Biochemist: The target is a DUF4254 domain-containing protein from Nocardia huaxiensis: MKLSSELWADHRRRRLEPPAPTESAFPTGEALLSAIRNHHIDDHPLTRYANKLGTVHRLLLKIPGTRTMLGIERVELIHAIDSWARTGDPTRQSCGSLGARIDLIAETQVRAYHLLMSEDPGDPRVHAAWHDLAQLVDDYTCATAESAS

The starting binder is an antibody Fv, numbered sequentially along each chain: VH: EVQLQESGPSLVKPSQTLSLTCSVTGDSRDDYSLSWIRKFPGNKLEYMGYISFFGRTYYHPSLKSRISITRDTSKNQHYLQLSSVTTEDTATYYCANLSQAYWGEGTLVTVSA VL: DIVLTQSPATLSVTPGDSVSLSCRASQSVSDDLHWYQQKSHESPRLLIKYAKTLMSGIPSRFSGSGSGTDFTLSINSVETEDFGMYFCQQSKKFPFTFGGGTKLEIK

Computed backbone of the complex, before any changes:
Amino acid sequence: MKLSSELWADHRRRRLEPPAPTESAFPTGEALLSAIRNHHIDDHPLTRYANKLGTVHRLLLKIPGTRTMLGIERVELIHAIDSWARTGDPTRQSCGSLGARIDLIAETQVRAYHLLMSEDPGDPRVHAAWHDLAQLVDDYTCATAESAS
Amino acid sequence: EVQLQESGPSLVKPSQTLSLTCSVTGDSRDDYSLSWIRKFPGNKLEYMGYISFFGRTYYHPSLKSRISITRDTSKNQHYLQLSSVTTEDTATYYCANLSQAYWGEGTLVTVSA
Amino acid sequence: DIVLTQSPATLSVTPGDSVSLSCRASQSVSDDLHWYQQKSHESPRLLIKYAKTLMSGIPSRFSGSGSGTDFTLSINSVETEDFGMYFCQQSKKFPFTFGGGTKLEIK
């Protein structure tokens, strides 16, 4: 009776903590999305890069006319992710540019949130953006699970 | 809207370090990125470099061995240091925001013995 | 470095004239080309960003055209306040570079 609530609390704490094997593993799609939103950023190179890509895409919406300068930052982040994937453990390899994939996730999430907060919630662009995001995260999860195995 | 103002000495001797401060006020301060541009006698403009939102610096290759761009986000100030100056560094120095829509007033720095 | 060549170096006109200022890049800069005005004792003023986008507060008599390597700033019916220096700048590849400028002066 009293042990079941402690086990539930312990189970919930364990679910919130990232798994120990982050040195040789890719972050989860959920961890990437949380980092992009600037909510929780664990100590992994990819989540730190994803957080910065989220910031880049938010600034692109907030400060019009900054495309060229923020574009340089965006490309450098994509290259940093790809460099990490190439120079690390061979199990980090994935199909195509991992940087481009994470960049597209970041762009899509920032755009989806912007549309939701700025537009009519019934706008078909809102639904399309969230659907696209879900697909991109699933694709990332599948691609990184295959590389890890 | 943002306002930028350069400050520092107007006269520097050859071989010394030129040091300038750009103070930023206004609504766009939270982007933290800034460019330094100088105008030589004869109306020639040179993009010297910038510091990004993330603190990464980008320098003109001809200046890379002598230039340092830094910032203090708590003071909303950016700093330019140019070492080993010669008379060829005599110019009006400007800071400008990321979009280059807002420029400081500029400050003339003369390098002379 | 990408070299931007502006012509003419000096353009003498009477208020009311329409003029075109040229900027040619040594290699393609796509639309990453911007136009500035600088009057005596003033800071540069951004007029047009990305070849064609007129900045807020800039009179509609200013317009930009071109892409790739050939760009034009047009002023329809020059006013006395328009005299001064005009510079193009590319932001396609670092280091970003400016043209040598065109001086627009009263005839």

Where is the site?

Structural biologist: It spans target helices and their connecting loop, mixing hydrophobic and charged side chains. All structures and binding effects here are computed, and none has been tested experimentally.

Biochemist: What does heavy-chain F to L at position 54 do?

Structural biologist: F54 rests against target K52, T55, V56 and E73. The modelled interaction gets stronger, making this the working design. The pose shifts, and L54 meets target Y49, E76 and L77. Heavy-chain S52 switches its hydrogen bond from target E73 to E76, while heavy-chain S33 picks up E73. The smaller side chain may allow better seating.

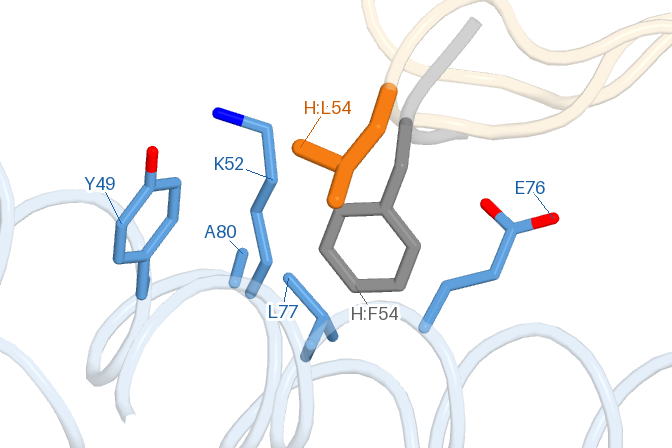
Heavy-chain F to L at position 54 near target Y49, E76 and L77, with the old side chain gray, the new orange and target residues blue. Here and below, any dashes link polar atoms that lie close in one sampled model; the text counts only contacts that most of the models share.

Biochemist: And heavy-chain L to I at position 54, with light-chain D to N at position 32?

Structural biologist: L54 holds the patch just described, and D32 forms a salt bridge with target R67. The modelled interaction gets much weaker. No reliable pose emerges, so either the altered branching or the lost charge could be responsible.

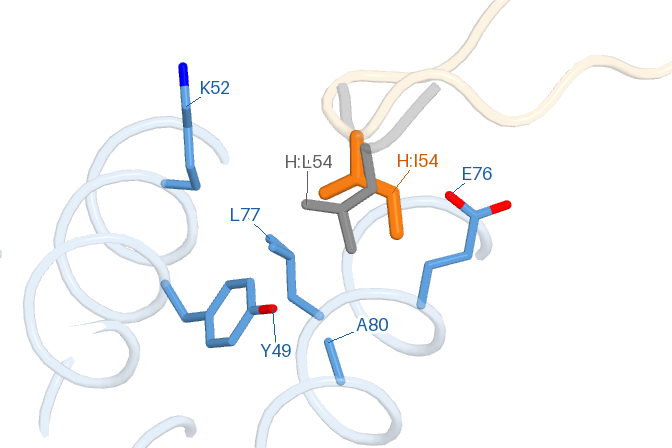
Heavy-chain L to I at position 54, near target Y49, E76 and L77.

Biochemist: What about heavy-chain S to G at position 33, S to R at position 35 and Y to W at position 50?

Structural biologist: S33 hydrogen-bonds to target E73, while S35 grazes target M69 and Y50 leans on it. This trial weakens the modelled interaction. G33 loses steady contact, R35 and W50 meet M69, and W50 adds target I72. Crowding around the methionine is one possible cause.

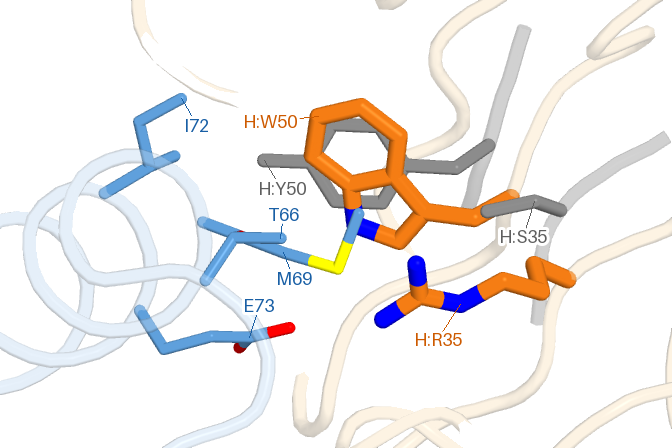
Heavy-chain Y to W at position 50 and S to R at position 35, near target M69 and I72.

Biochemist: Suppose we combine heavy-chain D to S at position 31 and Y to R at position 58 with light-chain F to Y at position 96?

Structural biologist: D31 has no stable partner, Y58 contacts target I72 and E76, and F96 covers target T68 and M69. The modelled interaction is far weaker, with no dependable pose to explain why.

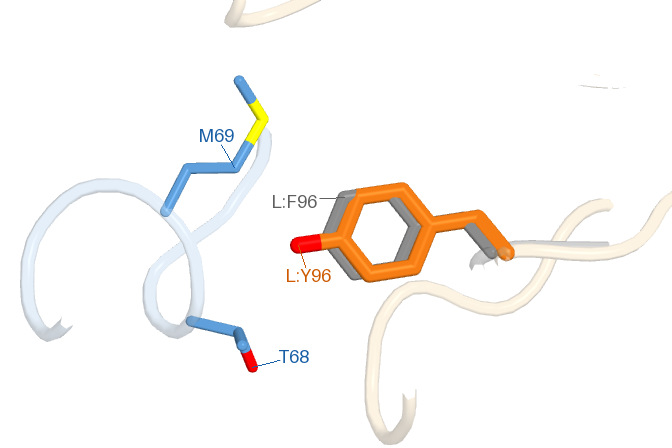
Light-chain F to Y at position 96, overlaid on the earlier pose beside target T68 and M69.

Biochemist: How about heavy-chain Y to L at position 32 and light-chain S to T at position 91?

Structural biologist: Y32 lacks steady contact; S91 touches target T66 and bonds through its backbone to target T68. The modelled interaction strengthens, and both mutations are kept. L32 nestles among target K52, T55, V56 and E73, T91 adds a hydrogen bond to the target's G65 backbone, and heavy-chain D30 gains target N38 and R58. Leucine's fit probably helps, though neither mutation is tested alone.

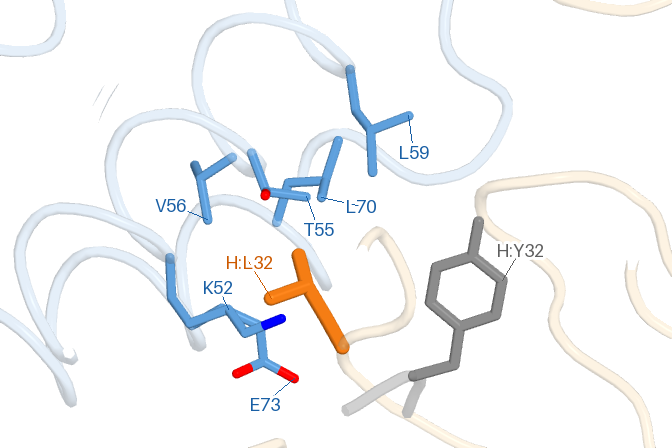
Heavy-chain Y to L at position 32, among target K52, T55, V56 and E73.

Biochemist: And heavy-chain L to F at position 32?

Structural biologist: L32 occupies that helical patch. Replacing it makes the modelled interaction weaker. F32 finds no lasting contact, and heavy-chain D30 loses target N38 and R58. Since tyrosine also fails to settle there, aromatic rings seem too bulky.

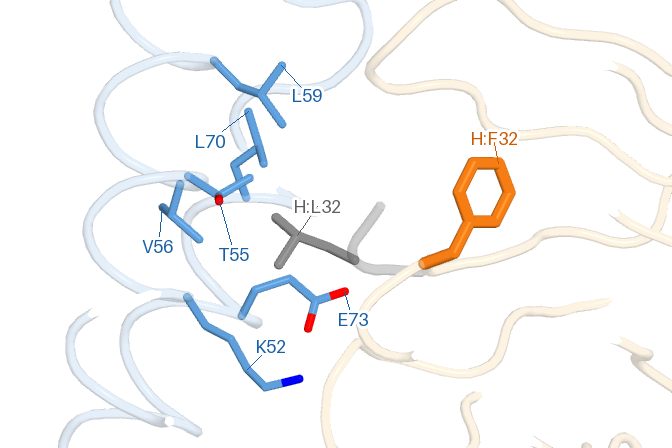
Heavy-chain L to F at position 32, near target K52, T55 and V56.

Biochemist: What of heavy-chain R to M at position 56?

Structural biologist: R56 lies against target E76. The modelled interaction is essentially unchanged, so arginine stays. Methionine makes the same contact, suggesting the charge matters little.

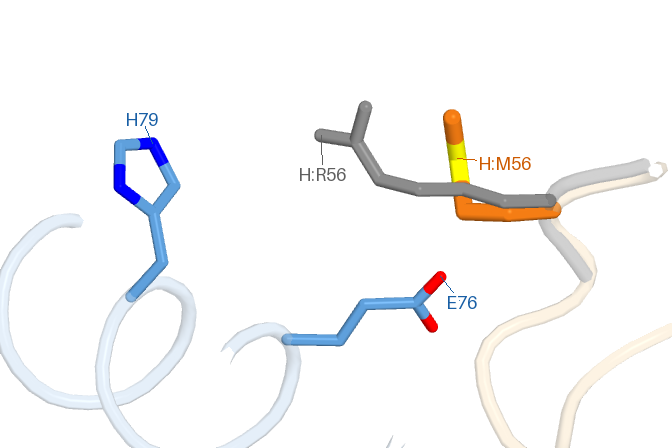
Heavy-chain R to M at position 56, beside target E76 and H79.

Biochemist: Take heavy-chain S to A at position 35, Y to M at position 58 and S to V at position 99.

Structural biologist: S35 brushes target M69, Y58 touches target I72 and hydrogen-bonds to E76, and S99 hydrogen-bonds to target T66. The modelled interaction becomes much weaker. A35 and M58 hold no steady contacts, while V99 meets target M69 and L70. That packing apparently cannot offset the losses.

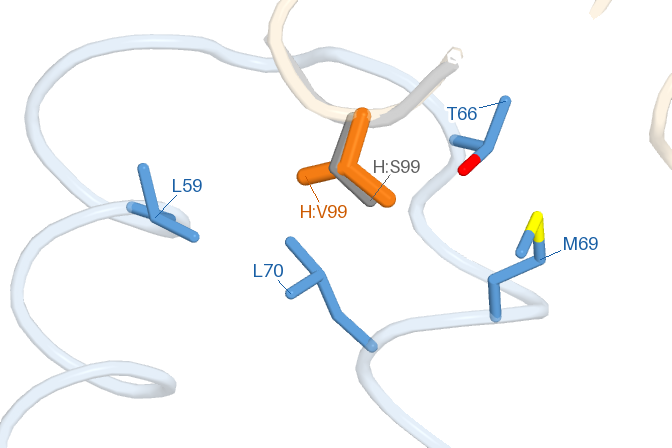
Heavy-chain S to V at position 99, near target T66, M69 and L70.

Biochemist: And heavy-chain Q to N at position 100?

Structural biologist: Q100 only skims target L59. The modelled interaction gets weaker. N100 skims target T66 instead, and heavy-chain L32 loses target K52 and T55, so the shortening may unsettle packing elsewhere.

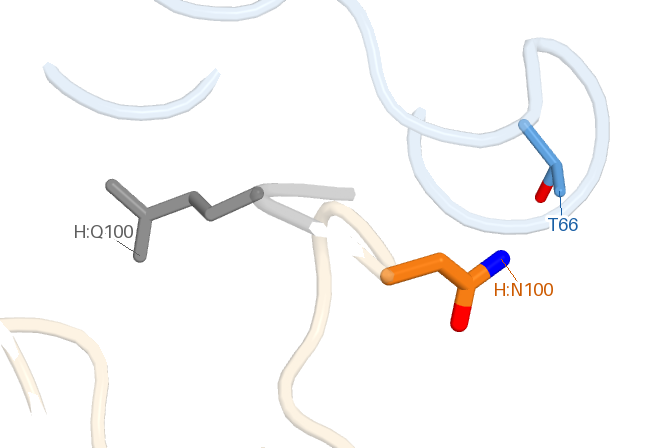
Heavy-chain Q to N at position 100, beside target T66.

Biochemist: What happens with heavy-chain F to I at position 53 and light-chain F to Y at position 96?

Structural biologist: F53 touches target K52 and L77, its backbone bonding to E73; F96 covers target T68 and M69. The modelled interaction weakens sharply. I53 trades packing against L77 for E73, and Y96 loses T68. That tyrosine appears in both this trial and an earlier large setback, so its hydroxyl is suspect, though never isolated.

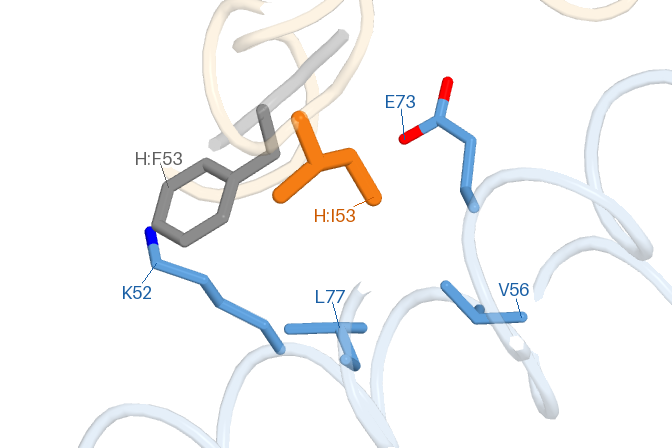
Heavy-chain F to I at position 53, near target K52, E73 and L77.

Biochemist: How about heavy-chain Y to F at position 58 with light-chain D to S at position 31?

Structural biologist: Y58 contacts target I72 and E76, and D31 pairs with target R67. The modelled interaction holds about level, and the working design stands. F58 keeps I72 without the E76 hydrogen bond, and S31 hardly reaches R67. Both polar links look dispensable.

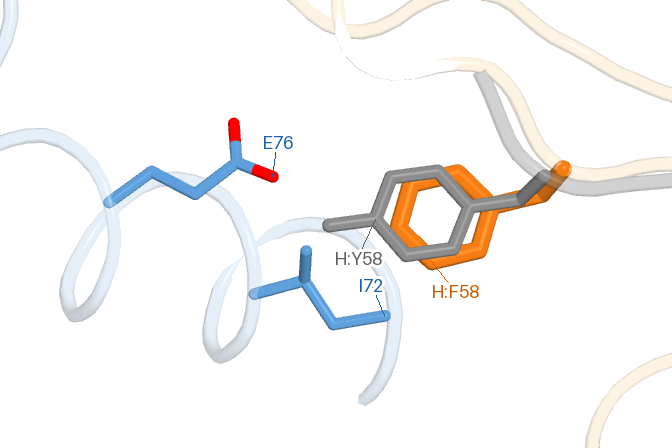
Heavy-chain Y to F at position 58, beside target I72 and E76.

Biochemist: And heavy-chain F to S at position 53?

Structural biologist: The ring lies against target K52 and L77. The modelled interaction stays about the same, so phenylalanine remains. Serine loses L77 but keeps K52 and adds a side-chain hydrogen bond to target E73, which may compensate.

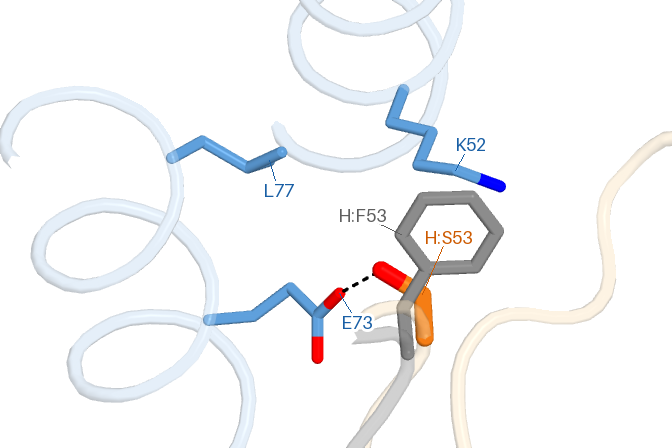
Heavy-chain F to S at position 53, near target K52, E73 and L77.

Biochemist: What about heavy-chain D to R at position 30 and F to L at position 53?

Structural biologist: D30 hydrogen-bonds to target N38 and T55 and pairs with R58; F53 touches target K52 and L77. A far weaker modelled interaction results. R30 has no stable partner, and L53 exchanges L77 for packing against target E73. Repulsion from R58 plausibly contributes.

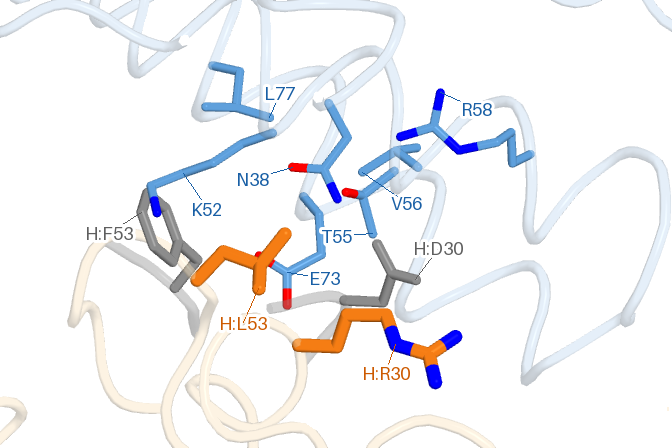
Heavy-chain F to L at position 53 and D to R at position 30, near target N38, K52, R58 and E73.

Biochemist: And heavy-chain D to L at position 31, F to W at position 53 and Q to Y at position 100?

Structural biologist: D31 grazes target K52, F53 touches target K52 and L77, and Q100 skims target L59. The modelled interaction gets stronger, and all three enter the working design. L31 has no steady contact, W53 preserves phenylalanine's partners, and Y100 lies across target L59 and I63. Covering that hydrophobic patch may explain the gain, but the mutations' effects cannot be separated.

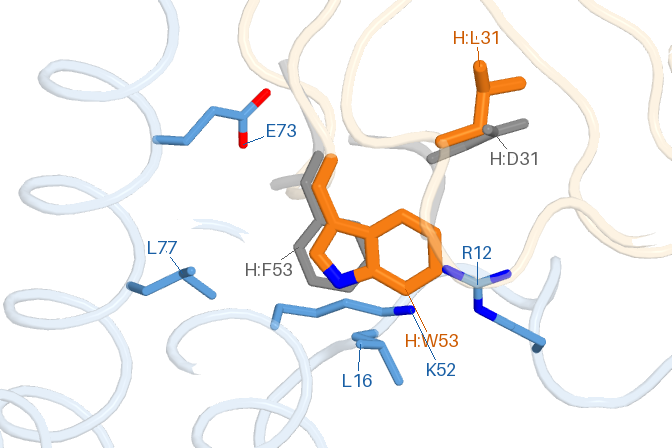
Heavy-chain F to W at position 53 and D to L at position 31, near target K52, E73 and L77.

Biochemist: Consider heavy-chain S to N at position 33 and S to K at position 99, with light-chain Y to L at position 50.

Structural biologist: S33 brushes target M69 and E73, S99 bonds to target T66, and Y50 hydrogen-bonds along the target backbone from P64 to R67. The modelled interaction is much weaker. With no trustworthy pose, a lost grip on that loop is only a guess.

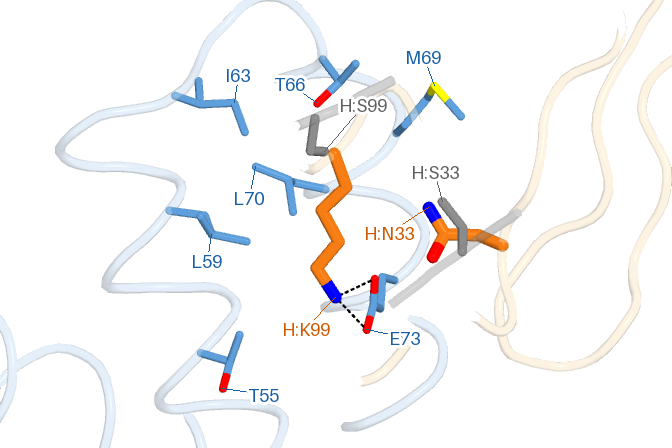
Heavy-chain S to K at position 99 and S to N at position 33, near target T66, M69 and E73.

Biochemist: Which design comes out best?

Structural biologist: The one carrying heavy-chain L31, L32, W53, L54 and Y100 with light-chain T91. Its modelled interaction is far stronger than the starting design's, and its interface is confidently predicted. Its sequence is: VH: EVQLQESGPSLVKPSQTLSLTCSVTGDSRDLLSLSWIRKFPGNKLEYMGYISWLGRTYYHPSLKSRISITRDTSKNQHYLQLSSVTTEDTATYYCANLSYAYWGEGTLVTVSA VL: DIVLTQSPATLSVTPGDSVSLSCRASQSVSDDLHWYQQKSHESPRLLIKYAKTLMSGIPSRFSGSGSGTDFTLSINSVETEDFGMYFCQQTKKFPFTFGGGTKLEIK

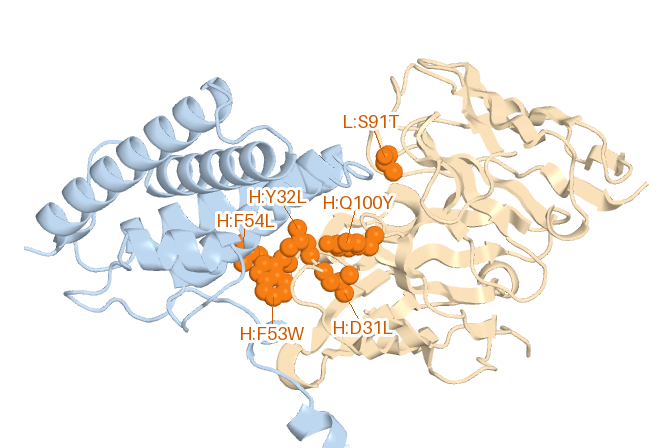
The final complex, with the target pale blue, the binder pale orange and mutated side chains as orange spheres.

Biochemist: So what does this target want?

Structural biologist: Along the helices, the predictions favor leucines at heavy-chain positions 32 and 54, facing target V56 and L77 respectively. Less certainly, they favor heavy-chain aromatics at 58, against target I72, and at 100, over target L59 and I63, plus aspartate at 30 near target N38 and T55. Heavy-chain position 53 accepts phenylalanine, tryptophan or serine.

Around the target loop, the favored design keeps light-chain Y50 and T91 and heavy-chain S99 for hydrogen bonds, and light-chain D32 opposite target R67. Heavy-chain Y50 and L98 and light-chain F96 give target M69 hydrophobic surroundings.

The predictions argue against an aromatic at heavy-chain 32 or asparagine at heavy-chain 100. Arginine at heavy-chain 30, tyrosine at light-chain 96 and stripping the loop's hydrogen-bond partners also look unfavorable, though that evidence comes only from combined mutations.